Biochemist: A tyrosine on one of its strands marks the site on our target, cyanobacterial GrpE. The binder is an antibody Fv.

The target sequence: MLNSDRQGIELIRRNFLDLLKQHQIVPISVLEQKFDPECMYALGQQTSDAPPNTVIQEVVRGYRYRDRVLREAQVIVSTDKTR

The starting design: VH: QVQLQESGPGLVKPSETLSLTCTVSGGSISSSRYSWGWIRQPPGKGLEWIGSIFYKNITLYNPSLKSRVTISVDTSKNQFSLKMNSMTAADTAVYYCARLRLVIVLDVGFRRVWVIDYWGQGTLVTVSS VL: QSALTQPPSVSGAPGQRVAISCTGSSAKIGRSFIVHWYQQLPRTAPKLLIYGNNKRPSGVPDRFSGSQSGTSASLVITGLQPEDEADYFCQSIDRRSFIQVFGTGTKVTVL

Backbone model:
């Protein structure tokens, strides 16, 4: 991908997020956070160096409208290295 | 059409390890849309989730069984397997292998959830000395 | 442990309507309750009957329907037929542990 194409795509993304924020719709921050069933759905677990039940991958971005979860984030979380 | 076939011993002694294999035909085990699971049913009783594996190392294990269960995939043989240590009489059950498909449900936005869309025929495992 | 609660049995005459409830706790269900239903005919493996609360896979008759409200879901069989005599299990996800959990099962008897 050319640098100009990447910059154009990133600008479109930022403008979209700014538009959503103007309407009080913001993404849910999940990476490296502890799993929170109120705003996240776990697709599975994977062994890693992170503490157990830490989000290690965001698969689908979640969003809030004001104080409500519009769409849960879908994540992969860490598990113990017991195998 | 995908088909799932369990294979393994029907009789296991107490404290020994159960090893079951599920052979998948009519589809690839490597698909990014499917996970592969094990469920058991004691005779005359309900269904109990054991666990599943997505890809090579993304797992979901029943917490009550996690300490003695390992599910693994052999892509070269298009198979996945269950190992369960320290078997007791309470582990006597029909064991099913299963395919799970990730589906989208549009009730509160876009949610992706696992659903079991195919089951093997089941294999009875009896734990007895 | 205790997963989803279903009545142990329901019965009906051919042609009648039966309903099977599936109830979870708010701690296990959370904000959204998504339920799948499986039919297990005698001495056979279970088979997917309803998924995503109310969707029927290809080949499932439209006399089977599902619905969900709050922490409860319902499977309804209208026009009950002798071949519907089976065990029915609901299944959802434990929100806290994110593992799959089954209901206790309901035996449908056709009189």
């Amino acid at each position: 991908m050319l640098n100009s194409d990447r910059q154009g795509i990133e600008l479109i993304r930022r403008n979209f997020l700014d538009l959503l924020k103007q309407h009080q719709i913001v993404p849910i921050s999940v990476l490296e956070q502890k799993f929170d069933p109120e705003c996240m759905y776990a697709l599975g677990q994977q062994t890693s160096d992170a503490p157990p039940n830490t989000v290690i991958q965001e698969v689908v971005r979640g969003y809030r409208y004001r104080d409500r979860v519009l769409r849960e984030a879908q994540v992969i979380v860490s598990t113990d290295k017991t195998r | 059409q995908v088909q799932l076939q369990e294979s393994g011993p029907g009789l296991v002694k107490p404290s020994e390890t159960l090893s079951l294999t599920c052979t998948v035909s009519g589809g690839s085990i490597s698909s990014s849309r499917y996970s592969w699971g094990w469920i058991r049913q004691p005779p005359g009783k309900g269904l109990e989730w054991i666990g599943s594996i997505f890809y090579k190392n993304i797992t979901l294990y029943n917490p009550s069984l996690k300490s003695r269960v390992t599910i693994s995939v052999d892509t070269s043989k298009n198979q996945f397997s269950l190992k369960m240590n320290s078997m007791t009489a309470a582990d006597t059950a029909v064991y099913y292998c299963a395919r799970l498909r990730l589906v989208i449900v549009l009730d509160v936005g876009f949610r992706r959830v696992w659903v079991i869309d195919y089951w093997g025929q089941g294999t009875l495992v009896t734990v007895s000395s | 442990q205790s997963a989803l609660t279903q009545p142990p049995s329901v019965s009906g005459a051919p042609g009648q309507r039966v309903a099977i409830s599936c109830t979870g706790s708010s701690a296990k269900i959370g904000r959204s309750f998504i339920v799948h239903w499986y039919q297990q005919l005698p001495r056979t493996a279970p088979k997917l009957l309803i998924y995503g609360n109310n969707k029927r896979p290809s080949g499932v008759p439209d006399r089977f329907s599902g619905s969900q409200s709050g922490t409860s879901a319902s499977l309804v069989i209208t026009g009950l037929q002798p071949e519907d005599e089976a065990d029915y299990f609901c299944q959802s996800i434990d929100r806290r542990s994110f593992i799959q959990v089954f209901g206790t099962g309901t035996k449908v008897t056709v009189l």

Structural biologist: That tyrosine is Y41. Numbering runs sequentially along each chain; HC and LC mark the antibody's heavy and light chains, and unmarked residues are the target's. All structures and outcomes here come from computation, not experiment.

Biochemist: Trial 1 makes HC G109K, F110L and R112K in CDR-H3, where the originals graze L70, graze R71 and rest on Q74, respectively. Does that tend to improve or spoil binding?

Structural biologist: It tends to spoil predicted binding, so the starting design remains the running best. No reliable pose emerges to show why.

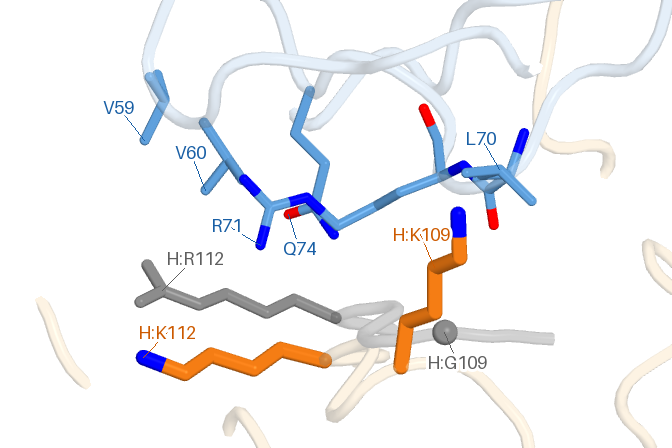
HC R112K and G109K overlaid on the earlier pose near L70, R71 and Q74, with old side chains gray, new ones orange and target residues blue. Here and below, any dashes link polar atoms that lie close in one sampled model; the text follows the consensus of the predictions, so the two can differ.

Biochemist: Trial 2 pairs HC F110I, beside R71, with LC R31V, which removes a CDR-L1 salt bridge to E38. Does binding improve?

Structural biologist: Yes, in the prediction, and this becomes the running best. HC I110 lies against R71 and forms a backbone-to-backbone hydrogen bond with L70, while LC V31 touches E38. Isoleucine favors an extended backbone, which may help that pairing, though either mutation could be responsible.

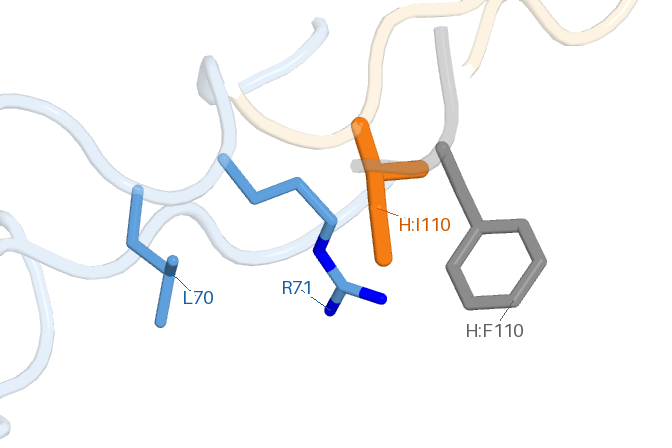
HC F110I beside L70 and R71.

Biochemist: Trial 3 brings HC N57D, LC F98D and LC Q100R. HC N57 touches Q46, LC F98 covers F35, A42, Q45 and V77, and LC Q100 has no steady partner. What happens to binding?

Structural biologist: It probably deteriorates sharply, and the model cannot place the antibody. Burying aspartate against that largely nonpolar patch is a plausible cost.

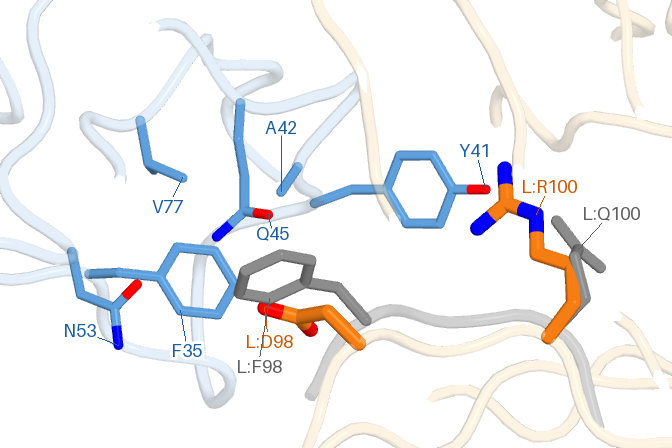
LC F98D and Q100R overlaid on the earlier pose near F35, A42 and V77.

Biochemist: Trial 4 combines HC N57Q by Q46, HC L60Y where leucine meets L43 and G44, and LC R95I where arginine pairs with E72. Can that be regarded as beneficial?

Structural biologist: No, it is predicted to be highly detrimental, with no dependable pose. Isoleucine cannot keep the salt bridge, and tyrosine may crowd L43.

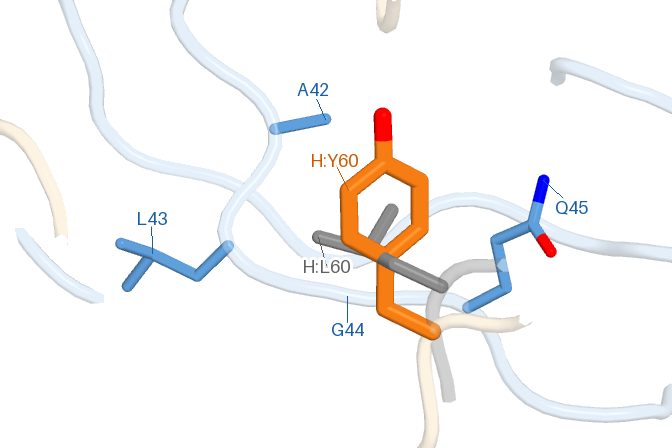
HC L60Y beside L43 and G44.

Biochemist: Trial 5 has HC I58Y, LC V31Y and LC F98W. The originals contact G44 and I76, E38, and the F35 patch, respectively. Does binding rise?

Structural biologist: No, predicted binding falls steeply and the pose is uncertain. Every side chain grows, so crowding is a reasonable guess.

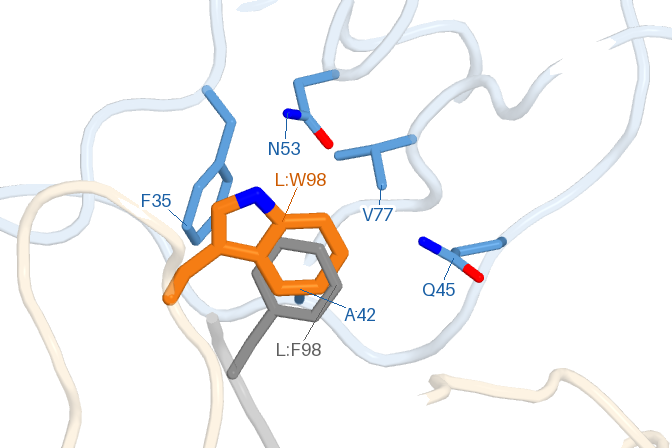
LC F98W near F35, A42, Q45 and V77.

Biochemist: Trial 6 makes HC I58L, against G44 and I76, and LC R95L, at the E72 salt bridge. Does that improve or spoil binding?

Structural biologist: It tends to spoil modelled binding badly, leaving no trustworthy pose. Again the charge facing E72 is gone, though the changed branching at HC 58 could also matter.

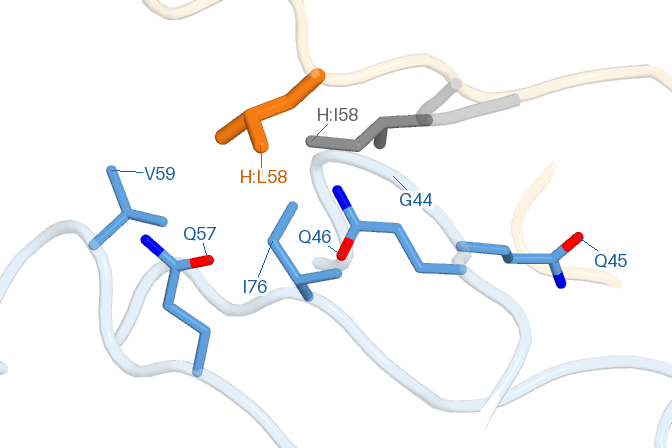
HC I58L near G44 and I76.

Biochemist: Trial 7 tries HC T59L, I110D and R112Y. Their backbones currently hydrogen-bond to Q45, L70 and Q74, respectively. Does binding improve?

Structural biologist: No, predicted binding is much worse, and no clear arrangement appears. Backbone bonds need close approach, which these side chains might disturb.

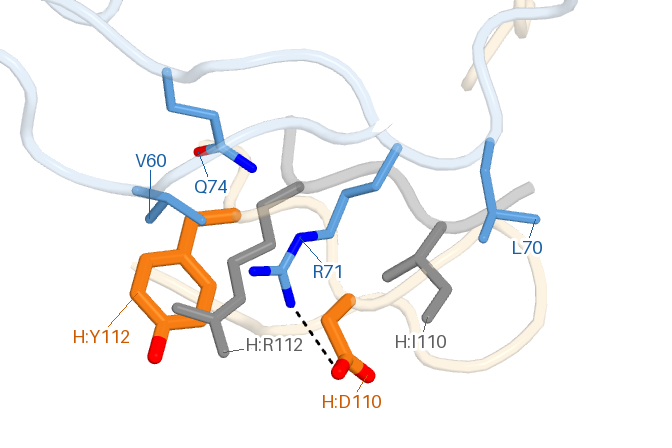
HC R112Y and I110D near L70, R71 and Q74.

Biochemist: Trial 8 makes HC I110L by L70 and R71, HC R112I by Q74, and LC R95K opposite E72. What happens?

Structural biologist: Binding probably deteriorates. LC K95 keeps the salt bridge and reaches P37, and HC I112 meets L43 and V60. But HC L110 loses the L70 backbone bond, HC W114 leaves Y41, and HC L102 leaves L43. Those losses seem to outweigh the gains.

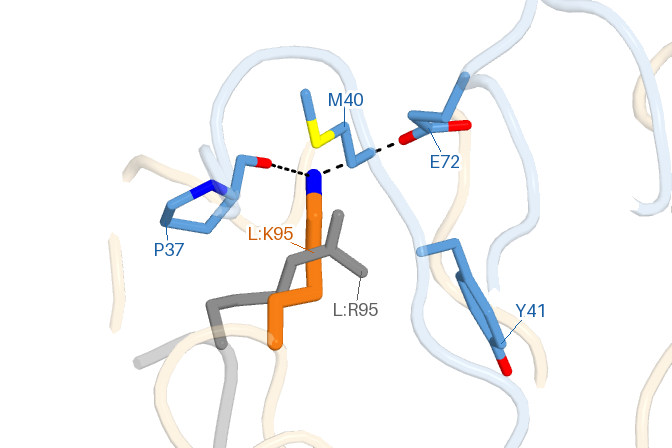
LC R95K near P37, Y41 and E72.

Biochemist: Trial 9 carries HC L102V, R112S and V113S, whose originals lean on L43, Q74 and Y41, respectively. Is that beneficial?

Structural biologist: No, it is computed to be very detrimental, with the pose unresolved. Trimming these together may remove too much contact, but no single mutation can be blamed.

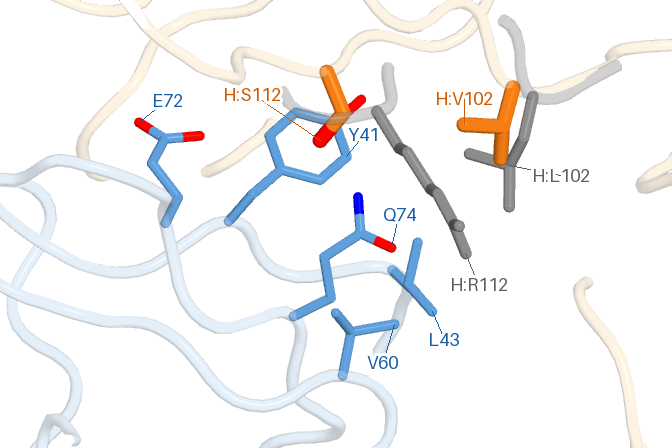
HC R112S and L102V overlaid on the earlier pose near Y41, L43 and Q74.

Biochemist: Trial 10 makes HC I110Y by L70 and R71, LC I29V with no steady contact, and LC F98Y on the F35 patch. Does binding rise?

Structural biologist: No, it is predicted to fall, and placement is unreliable. Perhaps the added hydroxyl at LC 98 suits that greasy patch poorly.

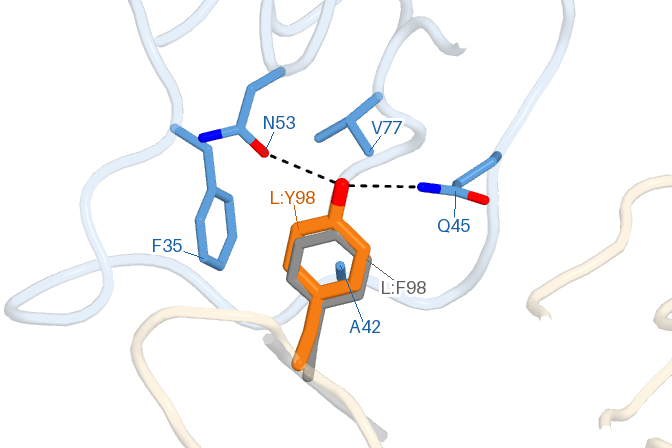
LC F98Y near F35, A42 and V77.

Biochemist: Trial 11 combines HC T59V and I110L, at the backbone bonds to Q45 and L70, with HC L102F, against L43. Does it help or spoil binding?

Structural biologist: It tends to spoil predicted binding severely. With no credible pose, the cause stays open.

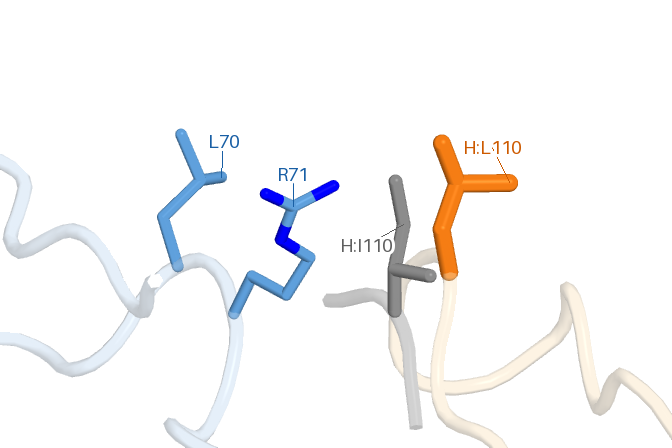
HC I110L overlaid on the earlier pose beside L70 and R71.

Biochemist: Trial 12 brings HC I58V by G44 and I76, HC I104E with no steady partner, and HC R112S on Q74. Does binding improve?

Structural biologist: Yes, greatly in the prediction, making this the running best. HC V58 keeps its partners and adds Q46, and HC E104 brushes R71 and Q74. HC S112 touches Y41 and hydrogen-bonds to Q74 and, through backbone, to E72. HC L102 and LC R95 also gain Y41, while HC V113 loses it. A small side chain may let CDR-H3 settle closer, but the same serine appears in trial 9, so context matters.

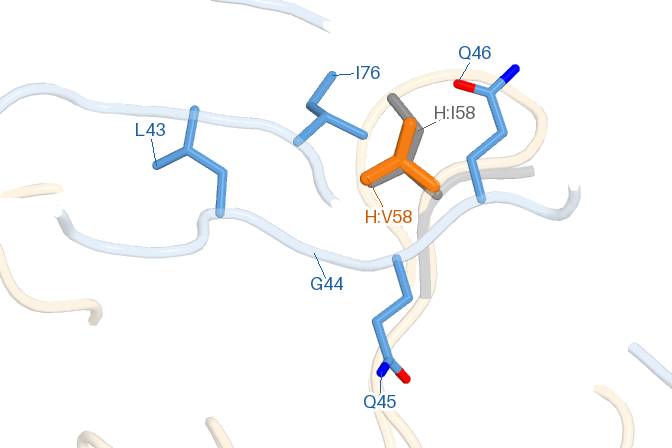
HC I58V near G44, Q46 and I76.

Biochemist: Trial 13 makes HC I110E, where the backbone now pairs with L70 and E72, and HC S112F, by Y41, E72 and Q74. What happens?

Structural biologist: Binding probably deteriorates drastically, and no convincing complex forms. Phenylalanine may not fit the serine's niche, and glutamate may be repelled by E72.

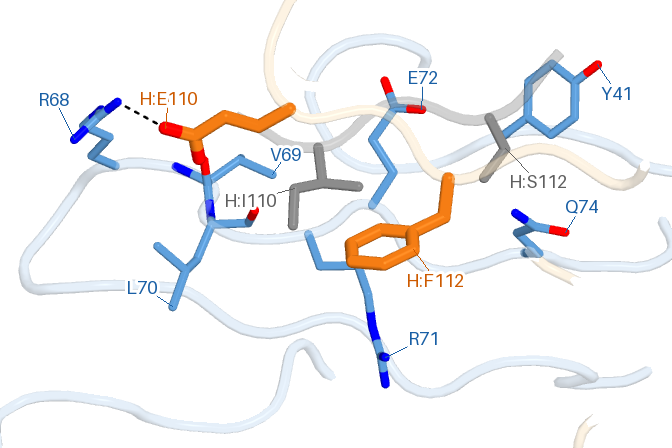
HC S112F and I110E near Y41, R71, E72 and Q74.

Biochemist: Trial 14 has HC E104D, G109Y and I110L. The glutamate skims R71 and Q74, the glycine skims V69 and L70, and the isoleucine lies along L70 to E72. Is that beneficial?

Structural biologist: No, it is predicted to be detrimental. HC Y109 adds hydrogen bonds to E38 and E72, and HC L110 holds its backbone bonds. Yet HC D104 loses contact, HC R111 releases E38, and HC L102 and S112 leave Y41 as HC V113 returns to it. The new contacts apparently cannot repay that rearrangement.

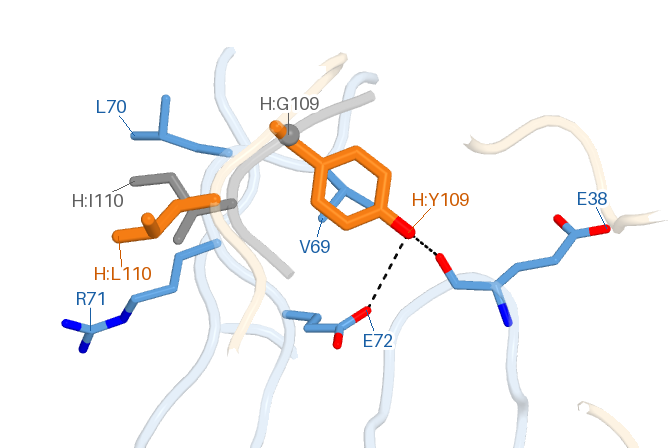
HC I110L and G109Y near E38, L70, R71 and E72.

Biochemist: Trial 15 makes HC L102V, by Y41 and L43, with LC I93E on Y41 and LC F98I on the F35 patch, both in CDR-L3. Does binding rise?

Structural biologist: Yes, predicted binding rises, and this is the new running best. LC E93 hydrogen-bonds to Y41, and HC E104 gains a salt bridge with R71. LC I98 keeps F35 and A42, while HC V102 only grazes L43 and Q74. The new polar bonds may outweigh the reduced packing.

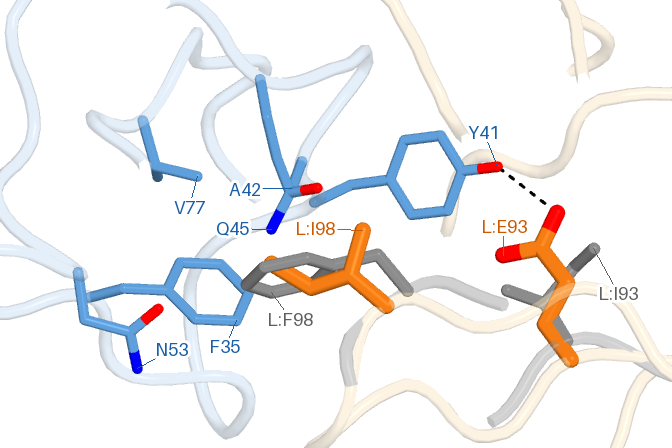
LC F98I and I93E near F35, Y41 and A42.

Biochemist: Trial 16 pairs HC L60V, against L43 and G44, with HC E104R, at the R71 salt bridge. Does that improve or spoil binding?

Structural biologist: It tends to spoil computed binding heavily, and the pose becomes doubtful. Arginine facing R71 would turn attraction into repulsion.

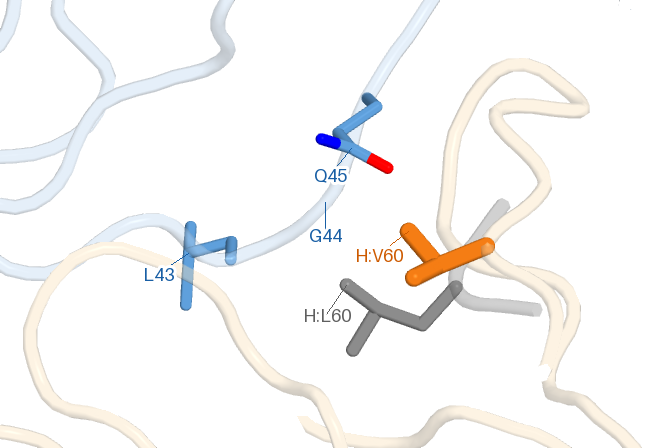
HC L60V overlaid on the earlier pose beside L43 and G44.

Biochemist: Trial 17 tries HC I29V, HC K56T and LC S32A. Only HC K56 has a steady contact, a backbone hydrogen bond to Q46. Does binding improve?

Structural biologist: No, the prediction is roughly neutral, so the running best stands. None of the new residues holds the target, suggesting that bond is dispensable.

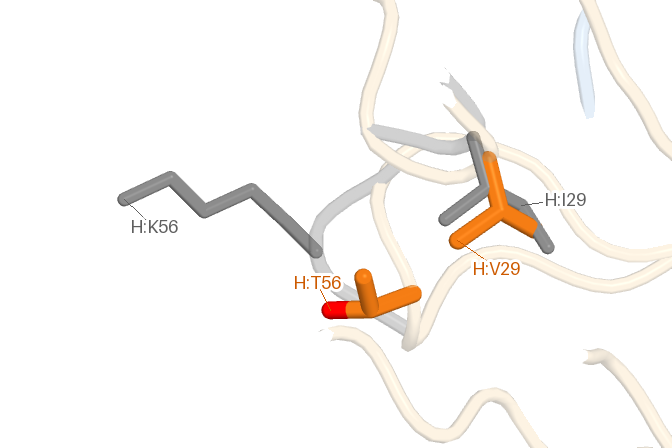
HC K56T and I29V, with no target residue close enough to draw.

Biochemist: Trial 18 makes HC N57G, which barely reaches Q45 and Q46 as asparagine, and HC L60S, at L43 and G44. What happens?

Structural biologist: Binding probably stays level, and neither mutation is kept. HC G57 brushes Q46 and HC S60 loses contact, while HC V58 and LC I98 gain Q45, perhaps compensating. That also points toward HC E104R as the problem in trial 16.

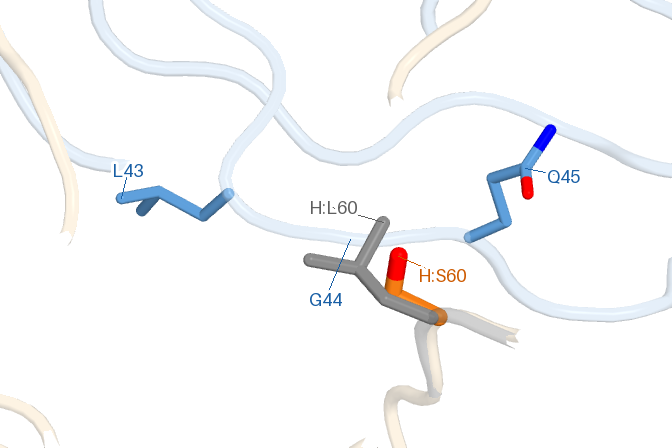
HC L60S near L43, G44 and Q45.

Biochemist: Which design is best overall?

Structural biologist: The one from trial 15, with a confident modelled interface and predicted binding far above the start. It carries HC I58V, L102V, I104E, F110I and R112S, plus LC R31V, I93E and F98I.

Its sequence: VH: QVQLQESGPGLVKPSETLSLTCTVSGGSISSSRYSWGWIRQPPGKGLEWIGSIFYKNVTLYNPSLKSRVTISVDTSKNQFSLKMNSMTAADTAVYYCARLRVVEVLDVGIRSVWVIDYWGQGTLVTVSS VL: QSALTQPPSVSGAPGQRVAISCTGSSAKIGVSFIVHWYQQLPRTAPKLLIYGNNKRPSGVPDRFSGSQSGTSASLVITGLQPEDEADYFCQSEDRRSIIQVFGTGTKVTVL

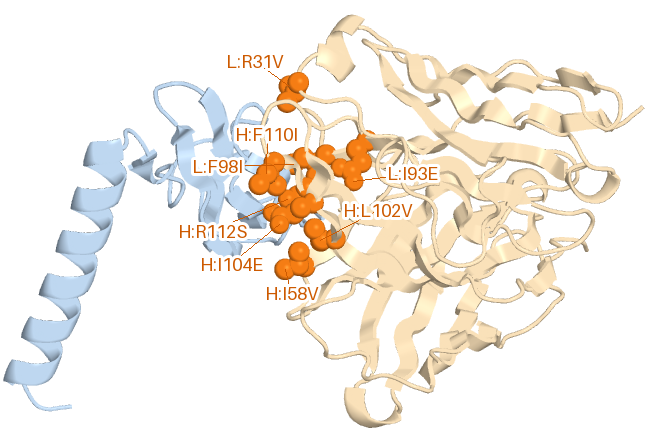
The final complex, with the target pale blue, the binder pale orange and side chains changed from the start as orange spheres.

Biochemist: What does this target want from a binder?

Structural biologist: The predictions favor surrounding Y41 with aromatic HC W114, small polar HC S112 and hydrogen-bonding LC E93. They favor backbone pairing from HC I110 to L70 and E72, and from HC T59 to Q45. Charges should be complementary: glutamate at HC 104 for R71, and arginines at HC 111 and LC 95 for E72. Compact, branched nonpolar residues suit HC 58 against G44 and I76, and LC 98 against F35 and A42.

They disfavor bulk at HC 58 and 112, polar or larger residues at LC 98, replacing HC I110, and removing or reversing the charges at LC 95 and HC 104. Since the mutations always come in groups, each single preference remains an inference.